The target is an HNH endonuclease from Streptomyces, or possibly one domain of it.

Target sequence: MWPLNPPTVSARSSWETCTSKSRDTAANGNLGASLREAADAAEEAATTLRIAAQARTLHNLKAENFKIEGIPDKRVADIVYGSGMTKGPGRDIYDALMDAPEDELCPLCRHSDVTQLDHVMPKAAYPALCVAPENLVPVCGICNHIKNDRAAADAEDVLLHPYFEHTDTVNWLDATLATSALDAGRLTYFVNPPPGWGGTLTARVRRQFDLLELGRRYSIKANQTLRGIHHHLVRQLKSGGRAAVSTHLRDMAASHLVADPNSWTGVAYRTWGANDDFCEGRFW

Starting minibinder: GRRREEIPDEKLDEFIEELRRILGEGTEEEFEEISETARYFRSPEAWLELADVVAEYLESADERKRKAAQIVGEGLLEEAQEVERELREERR

Predicted starting complex, target first:
């Protein structure tokens, strides 16, 4: 939903680095050599991933095409990703991917900080992609946990790919102010599709928004933000009335939305500043 | 199958011109045919260029072109995966 620049390290180079120190023993049948010989397969797998991401067909990737011949899936993932990348010679690649997001914020939510790499195609089923840089997205722990809990879902639940599928250049995030007695003053966030979106893109963005619980997570933070600015709003109301409150909130909204058209903070200020009852102090 | 049937990469520009015509004005039968013919390119670079053209049409304002791109994109991926599996078997 928010873009990342594609990584510059190739899948072949990543695989070669991550397998460079894998051990060879008679007991393991020279497993390290077998893994190192799979660098061509790793590059081919990453090319197929890129084709599918560009064609928006990630859900049609057949896991049977992403195995390393003669080596069980879990063993490939544990050795190449676990020992080779996260704990071994590939660590610099891991760290570079983790540092890529602007402000260290998760590209899936822009709400929480990045804490880990997530496999777009799960390493358990797609071991040839386990250290492919374009299959590794820096994410927050919340988004990663939610995604992993739903990993057994249909391929149709594959999220938009941050390196290849971008929606950040147009405003699609919106909110309404609740006026009901039970929820008065609370923001409800939702996807408001721009005119240029087709039905497929709209449905995928809404599914991802709902899956990652972005509406609830943003609403909680907006309420926390309002509590934090409450004293300032009271002072503005006293000194310049509703107009001063509205001007301040609209100025804050404009500032945030110039930086990110889908800023949940900017959307909060916009929604508050547009409501006359809110600007008169009704909900705070 | 027949090895003489492979399409050399120098034919890629002509193929892309036909792909654009089919995505813009083609029939569902032509979507299938263009996808199946693409299998005769063995170069990964050729396949990535074809996917880039499909991505362009997936972002079209024209719903008909988006649907064509979706169908062709699915067909291209199916063929790419089949070709890759065949190449692995040949290297065995």
């Amino acid at each position: 939903m928010w873009p990342l620049n594609p990584p510059t390290v190739s899948a072949r180079s990543s695989w070669e680095t991550c397998t460079s120190k894998s051990r060879d023993t008679a007991a393991n049948g020279n497993l390290g050599a077998s893994l190192r010989e799979a660098a061509d397969a790793a590059e081919e797998a990453a090319t197929t991933l890129r084709i599918a991401a560009q064609a928006r067909t990630l859900h049609n990737l057949k896991a049977e095409n992403f195995k390393i011949e003669g080596i069980p899936d879990k063993r490939v993932a544990d050795i190449v990703y676990g020992s080779g990348m996260t704990k071994g010679p590939g660590r610099d690649i891991y760290d570079a991917l983790m540092d890529a997001p602007e402000d260290e914020l998760c590209p899936l939510c822009r709400h929480s900080d990045v804490t880990q790499l997530d496999h777009v195609m799960p390493k358990a089923a797609y071991p040839a992609l386990c250290v492919a840089p374009e299959n590794l997205v820096p994410v927050c722990g919340i988004c990663n946990h939610i995604k992993n809990d739903r990993a057994a879902a249909d391929a149709e639940d594959v999220l938009l790919h941050p390196y290849f599928e971008h929606t950040d250049t147009v405003n699609w995030l919106d909110a309404t102010l609740a006026t009901s007695a039970l929820d008065a003053g609370r923001l409800t966030y939702f996807v408001n599709p721009p005119p240029g979106w087709g039905g497929t893109l709209t449905a995928r963005v809404r599914r991802q928004f709902d899956l990652l619980e972005l509406g609830r997570r943003y609403s909680i933070k907006a309420n926390q933000t309002l509590r934090g600015i409450h004293h300032h709003l009271v002072r503005q109301l006293k000194s310049g009335g509703r107009a001063a409150v509205s001007t301040h909130l609209r100025d804050m909204a404009a500032s945030h939305l110039v930086a990110d058209p889908n800023s949940w903070t900017g959307v909060a200020y916009r929604t508050w500043g547009a409501n006359d009852d809110f600007c008169e102090g009704r909900f705070w | 199958g027949r090895r003489r049937e492979e399409i050399p990469d120098e034919k890629l520009d002509e193929f892309i011109e036909e792909l654009r015509r089919i995505l813009g004005e083609g029939t569902e039968e032509e979507f299938e045919e263009i996808s199946e013919t693409a299998r005769y390119f063995r170069s990964p670079e050729a396949w990535l260029e074809l996917a880039d053209v499909v991505a362009e049409y997936l972002e079209s304002a024209d719903e008909r072109k988006r649907k064509a791109a979706q169908i062709v994109g699915e067909g291209l991926l199916e063929e790419a995966q089949e070709v890759e599996r065949e190449l692995r078997e040949e290297r065995r």

The site is mostly helical. It runs from target Asp40 through Ile51 and Ala55 to Glu69, takes in loop residues such as Arg56 and Lys62, and includes a second segment from Pro195 to Leu201. The binder meets it mainly with its third and fourth helices. All structures and binding changes described here are computed predictions, not measurements. Each variant is made from, and compared with, the best design so far, called the incumbent.

## Variant 1: A51H

Assuming the binder acquires A51H, the complex is predicted to be less stable. Binder Ala51, on helix 3, only grazes target Ile51 and Gln54. With histidine there is no reliable bound pose, perhaps because the ring needs more room than this spot offers.

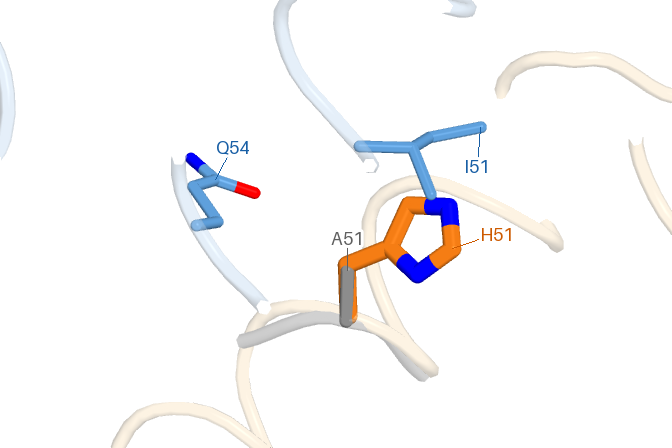
A51H overlaid on the incumbent's pose, with the old side chain gray, the new one orange, and target Ile51 and Gln54 blue. These views use one predicted model apiece and draw its polar contacts as dashes; the text goes by what most predictions agree on, which may be fewer bonds.

## Variant 2: Q81R

Edited by Q81R, the binder is expected to bind less strongly. Its Gln81, on helix 4, lies against target Thr48, Leu61 and Lys62, and hydrogen-bonds to Asn65 and the backbone of Asn60 and Lys62. The arginine variant cannot be placed with confidence. A glutamine amide both donates and accepts hydrogen bonds, which the longer, donor-only arginine side chain probably cannot imitate.

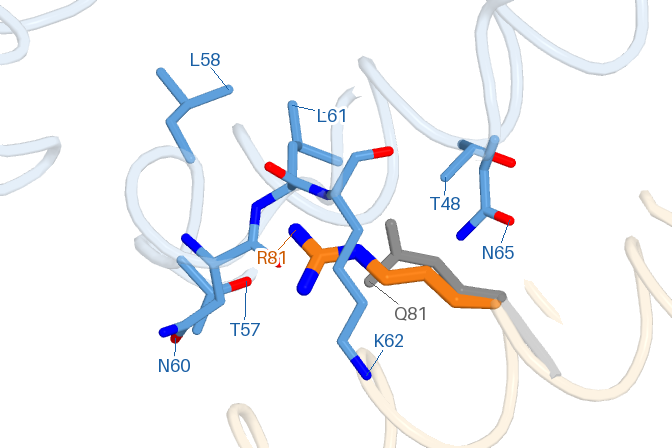
Q81R overlaid on the incumbent's pose, near target Thr48, Asn60, Leu61, Lys62 and Asn65.

## Variant 3: E89R

If E89R is made, predicted binding is comparable. Neither side chain at this helix 4 position keeps a steady contact with the target. Elsewhere, binder Arg88 gains a salt bridge to target Glu44, while binder Gln81 loses its contacts with target Leu61 and the Asn60 backbone. These shifts may offset each other, and the substitution is not kept.

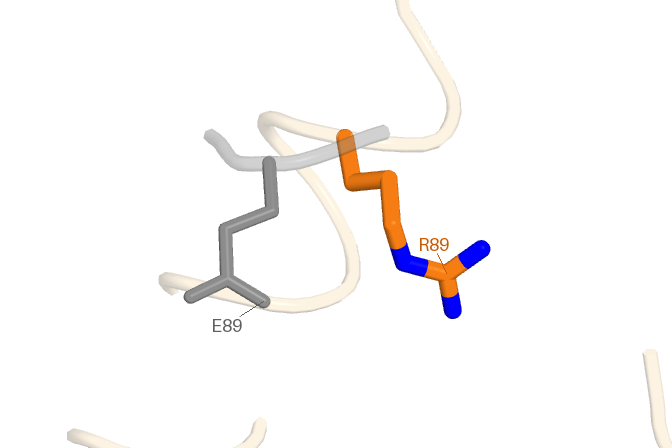
E89R, with no target residue near enough to be drawn.

## Variant 4: L58M

For L58M, the computed call is weakened binding relative to the incumbent. Binder Leu58, at the end of helix 3, rests against target Ala55 and Arg56. Methionine is also hydrophobic but yields no dependable pose, suggesting that leucine's branched shape matters.

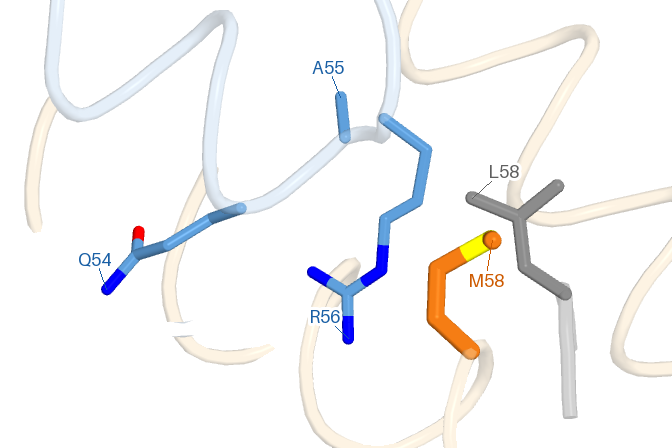
L58M beside target Gln54, Ala55 and Arg56.

## Variant 5: L48P

With L48P in place, the binder is predicted to underperform the incumbent. Its Leu48 sits against target Arg50 and Ile51, whereas the variant's placement is uncertain. Proline offers less nonpolar reach and lacks a backbone amide hydrogen, so it may both shrink the contact and distort helix 3.

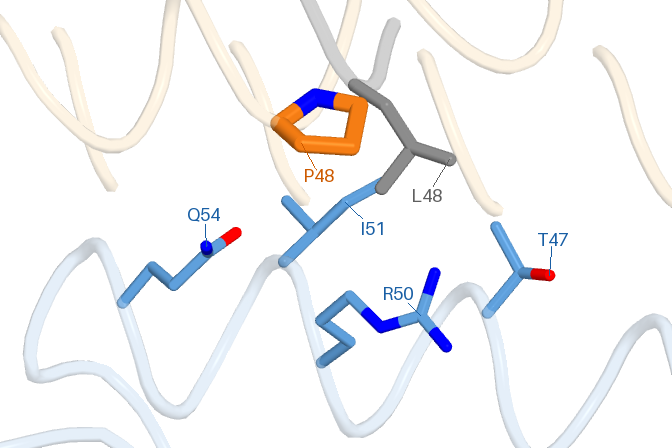
L48P facing target Thr47, Arg50, Ile51 and Gln54.

## Variant 6: L48D

Following L48D, the modelled complex is less stable. Aspartate could in principle pair with target Arg50, but no convincing pose emerges. Taken with the proline result, this suggests that the position needs leucine's nonpolar bulk against target Arg50 and Ile51.

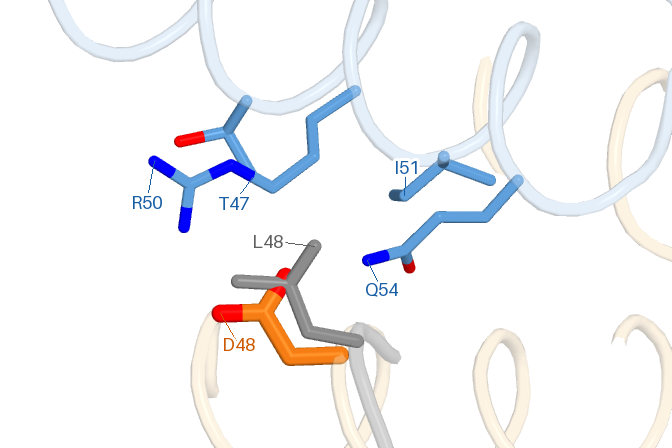
L48D overlaid on the incumbent's pose, with target Thr47, Arg50, Ile51 and Gln54.

## Variant 7: L58A

Assuming the binder takes on L58A, the complex is expected to be less stable. The bound arrangement is unresolved, but alanine is probably too short to replace leucine against target Ala55 and Arg56. As with methionine, hydrophobic character without the same shape seems insufficient.

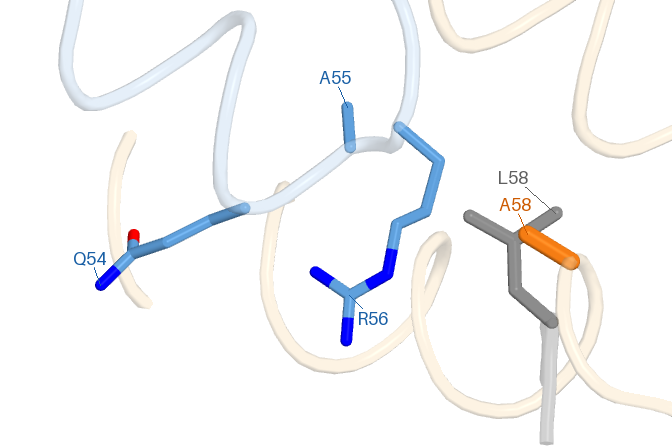
L58A near target Gln54, Ala55 and Arg56.

## Variant 8: Q81M

If the binder is edited by Q81M, it is predicted to bind less strongly. Methionine is close to glutamine in size but cannot reproduce its hydrogen bonds to target Asn60, Lys62 and Asn65, and no trustworthy pose results. Both substitutions at this position point to a need for the amide.

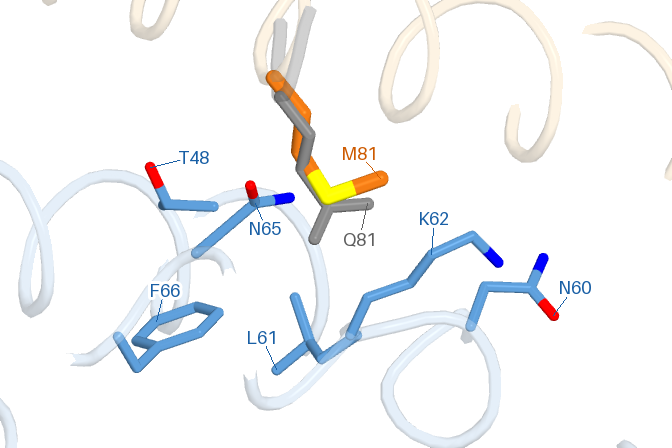
Q81M among target Thr48, Asn60, Leu61, Lys62, Asn65 and Phe66.

## Variant 9: R88S

If R88S is made, binding is expected to be poorer. Binder Arg88 reaches from helix 4 to hydrogen-bond with the backbone of target Asn65. Serine is likely too short to span that gap, though the variant's position on the target is too uncertain to confirm this.

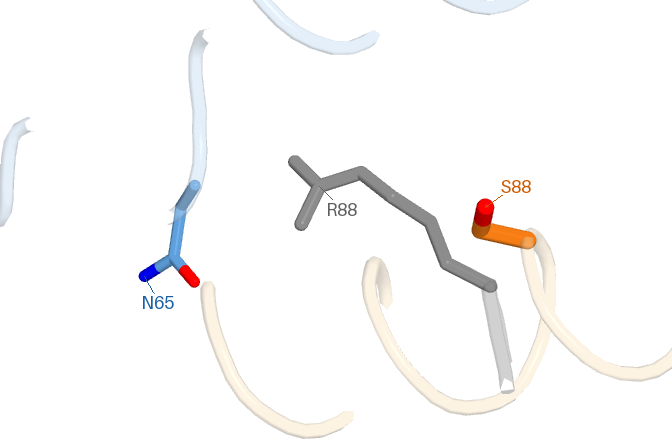
R88S and target Asn65.

## Variant 10: A51L

The prediction for A51L is weakened binding relative to the incumbent. Leucine might seem a natural partner for target Ile51, which the binder's alanine only brushes, yet it gives no well-defined complex. Since polar histidine and nonpolar leucine both fare worse, limited space is the likeliest explanation.

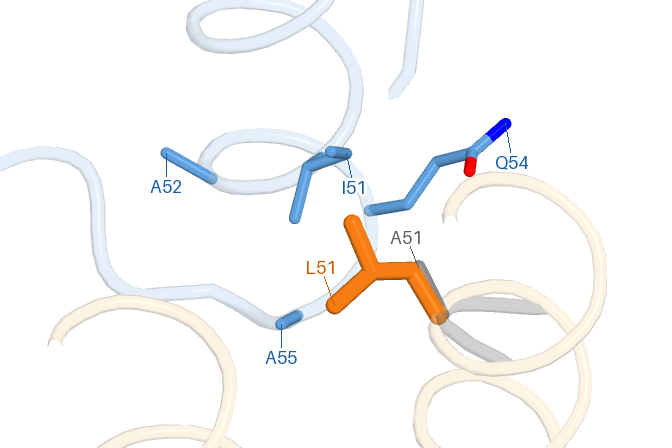
A51L overlaid on the incumbent's pose, with target Ile51, Ala52, Gln54 and Ala55.

## Variant 11: E59D

With E59D in place, the binder is predicted to outbind the incumbent by a wide margin. Binder Glu59, in the loop after helix 3, forms a salt bridge with target Arg56, and Asp59 does the same. The contacts therefore do not explain the gain, although a shorter acid may hold the pairing with less loss of flexibility. This variant becomes the incumbent.

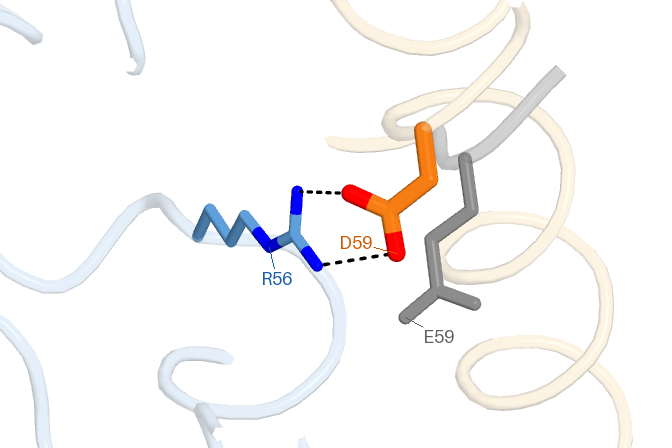
E59D beside target Arg56.

## Variant 12: W47L

Following W47L, the computed complex is more stable. Binder Trp47, on helix 3, leans on target Ile51, which leucine hardly reaches. Meanwhile binder Ala55 gains contact with target Gln54, and binder Asp59 adds a backbone-to-backbone hydrogen bond with target Gly198 and packing against Leu201. Binder Val54 loses contact with target Ala55, as does binder Gln81 with target Thr48.

Removing the bulky indole may let the binder settle differently, bringing its loop against the second segment of the site. W47L is carried forward with E59D.

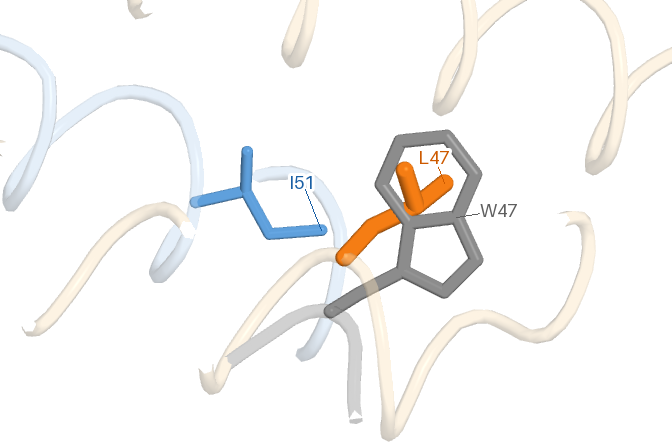
W47L next to target Ile51.

## Variant 13: P44L

Assuming the binder acquires P44L, the complex is predicted to be more stable. In the incumbent, Pro44, early in helix 3, only skims target Thr47 and Ile51. Leucine packs against target Glu44 and Thr47, and binder Leu48 now meets Thr47 too. The longer nonpolar side chain plausibly fills out this end of the interface. The incumbent is now E59D+W47L+P44L.

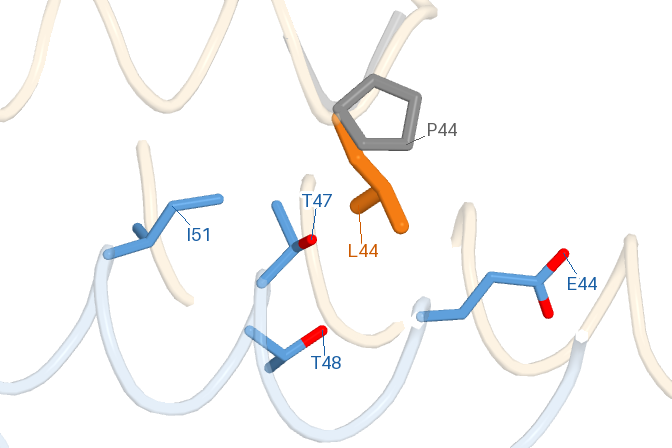
P44L with target Glu44, Thr47, Thr48 and Ile51.

## Variant 14: L44H

Edited by L44H, the binder is expected to bind less strongly. Histidine keeps the contact with target Thr47 and adds a hydrogen bond to Thr48, but gives up leucine's packing against target Glu44. Binder Leu48 also loses its contact with target Thr47. The new hydrogen bond apparently does not repay the lost packing, and the binder keeps Leu44.

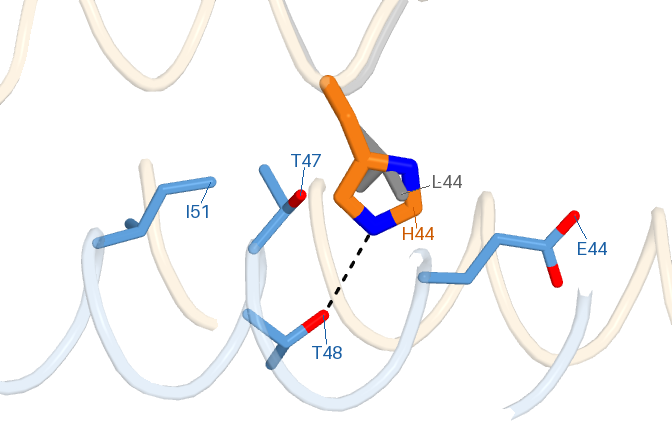
L44H with target Glu44, Thr47, Thr48 and Ile51.

## Variant 15: D52P

If D52P is made, predicted binding is poorer. The incumbent's Asp52 hydrogen-bonds to target Gln54, which proline scarcely contacts. Binder Ala51 gains packing against that glutamine, while binder Gln81 loses its packing against target Lys62. The missing hydrogen bond, strain from a proline within helix 3, or both could be responsible.

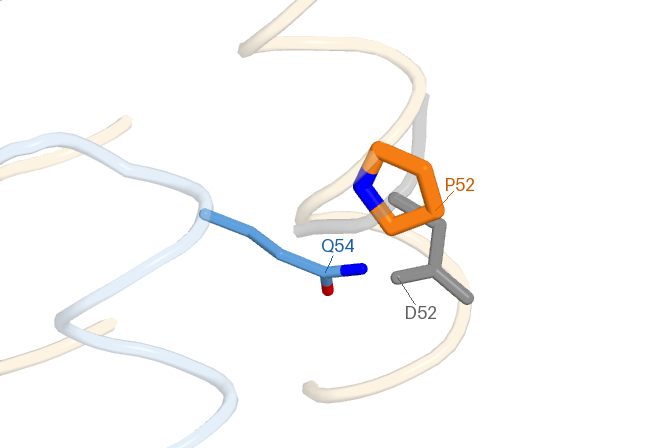
D52P beside target Gln54.

## Variant 16: A80Y

For A80Y, the computed call is greatly weakened binding relative to the incumbent. Binder Ala80, on helix 4, sits directly against target Ile51. Tyrosine leaves no credible pose, probably because its ring cannot fit where a methyl group already meets the target.

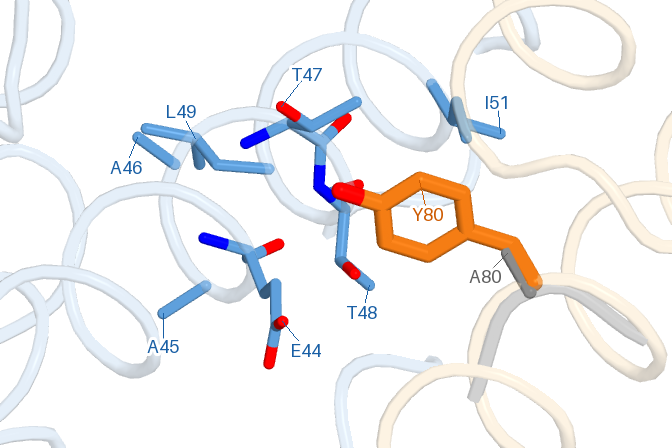
A80Y overlaid on the incumbent's pose, near target Glu44, Thr47, Thr48 and Ile51.

## The final design and what the target favors

The best design is E59D+W47L+P44L. It is predicted to bind far better than the start, and its interface is modelled with confidence.

Final sequence: GRRREEIPDEKLDEFIEELRRILGEGTEEEFEEISETARYFRSLEALLELADVVAEYLDSADERKRKAAQIVGEGLLEEAQEVERELREERR

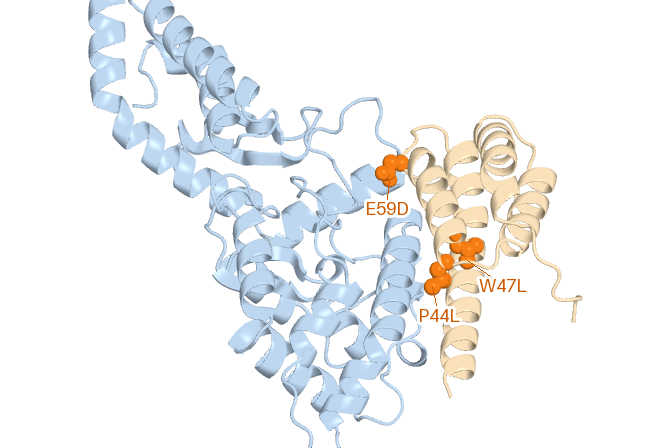
The final complex, with the target pale blue, the binder pale orange and the side chains of E59D+W47L+P44L as orange spheres.

The predictions favor a nonpolar core fitted closely to the target helix that carries Ile51. Leucines at binder positions 44, 48 and 58 cover target residues from Glu44 to Arg56. Binder Leu77 adds packing against target Ala52, Thr57, Asn60 and Leu61, though no variant tests it. Around target Ile51, less bulk is preferred: alanine at binder positions 51 and 80, and leucine over tryptophan at 47.

Around that core, the predictions favor polar groups of a particular reach. These are the binder's short Asp59 for target Arg56, its Asp52 for target Gln54, its Gln81 amide for target Asn60, Lys62 and Asn65, and its long Arg88 for target Asn65. Binder Arg91 and Arg92 add salt bridges to target Glu44 and Glu69, respectively, whose contribution is untested.

The same predictions argue against enlarging the two alanines, placing proline at binder positions 48 or 52, trading the packing leucines for polar or differently shaped side chains, replacing the amide at 81 and shortening the side chain at 88.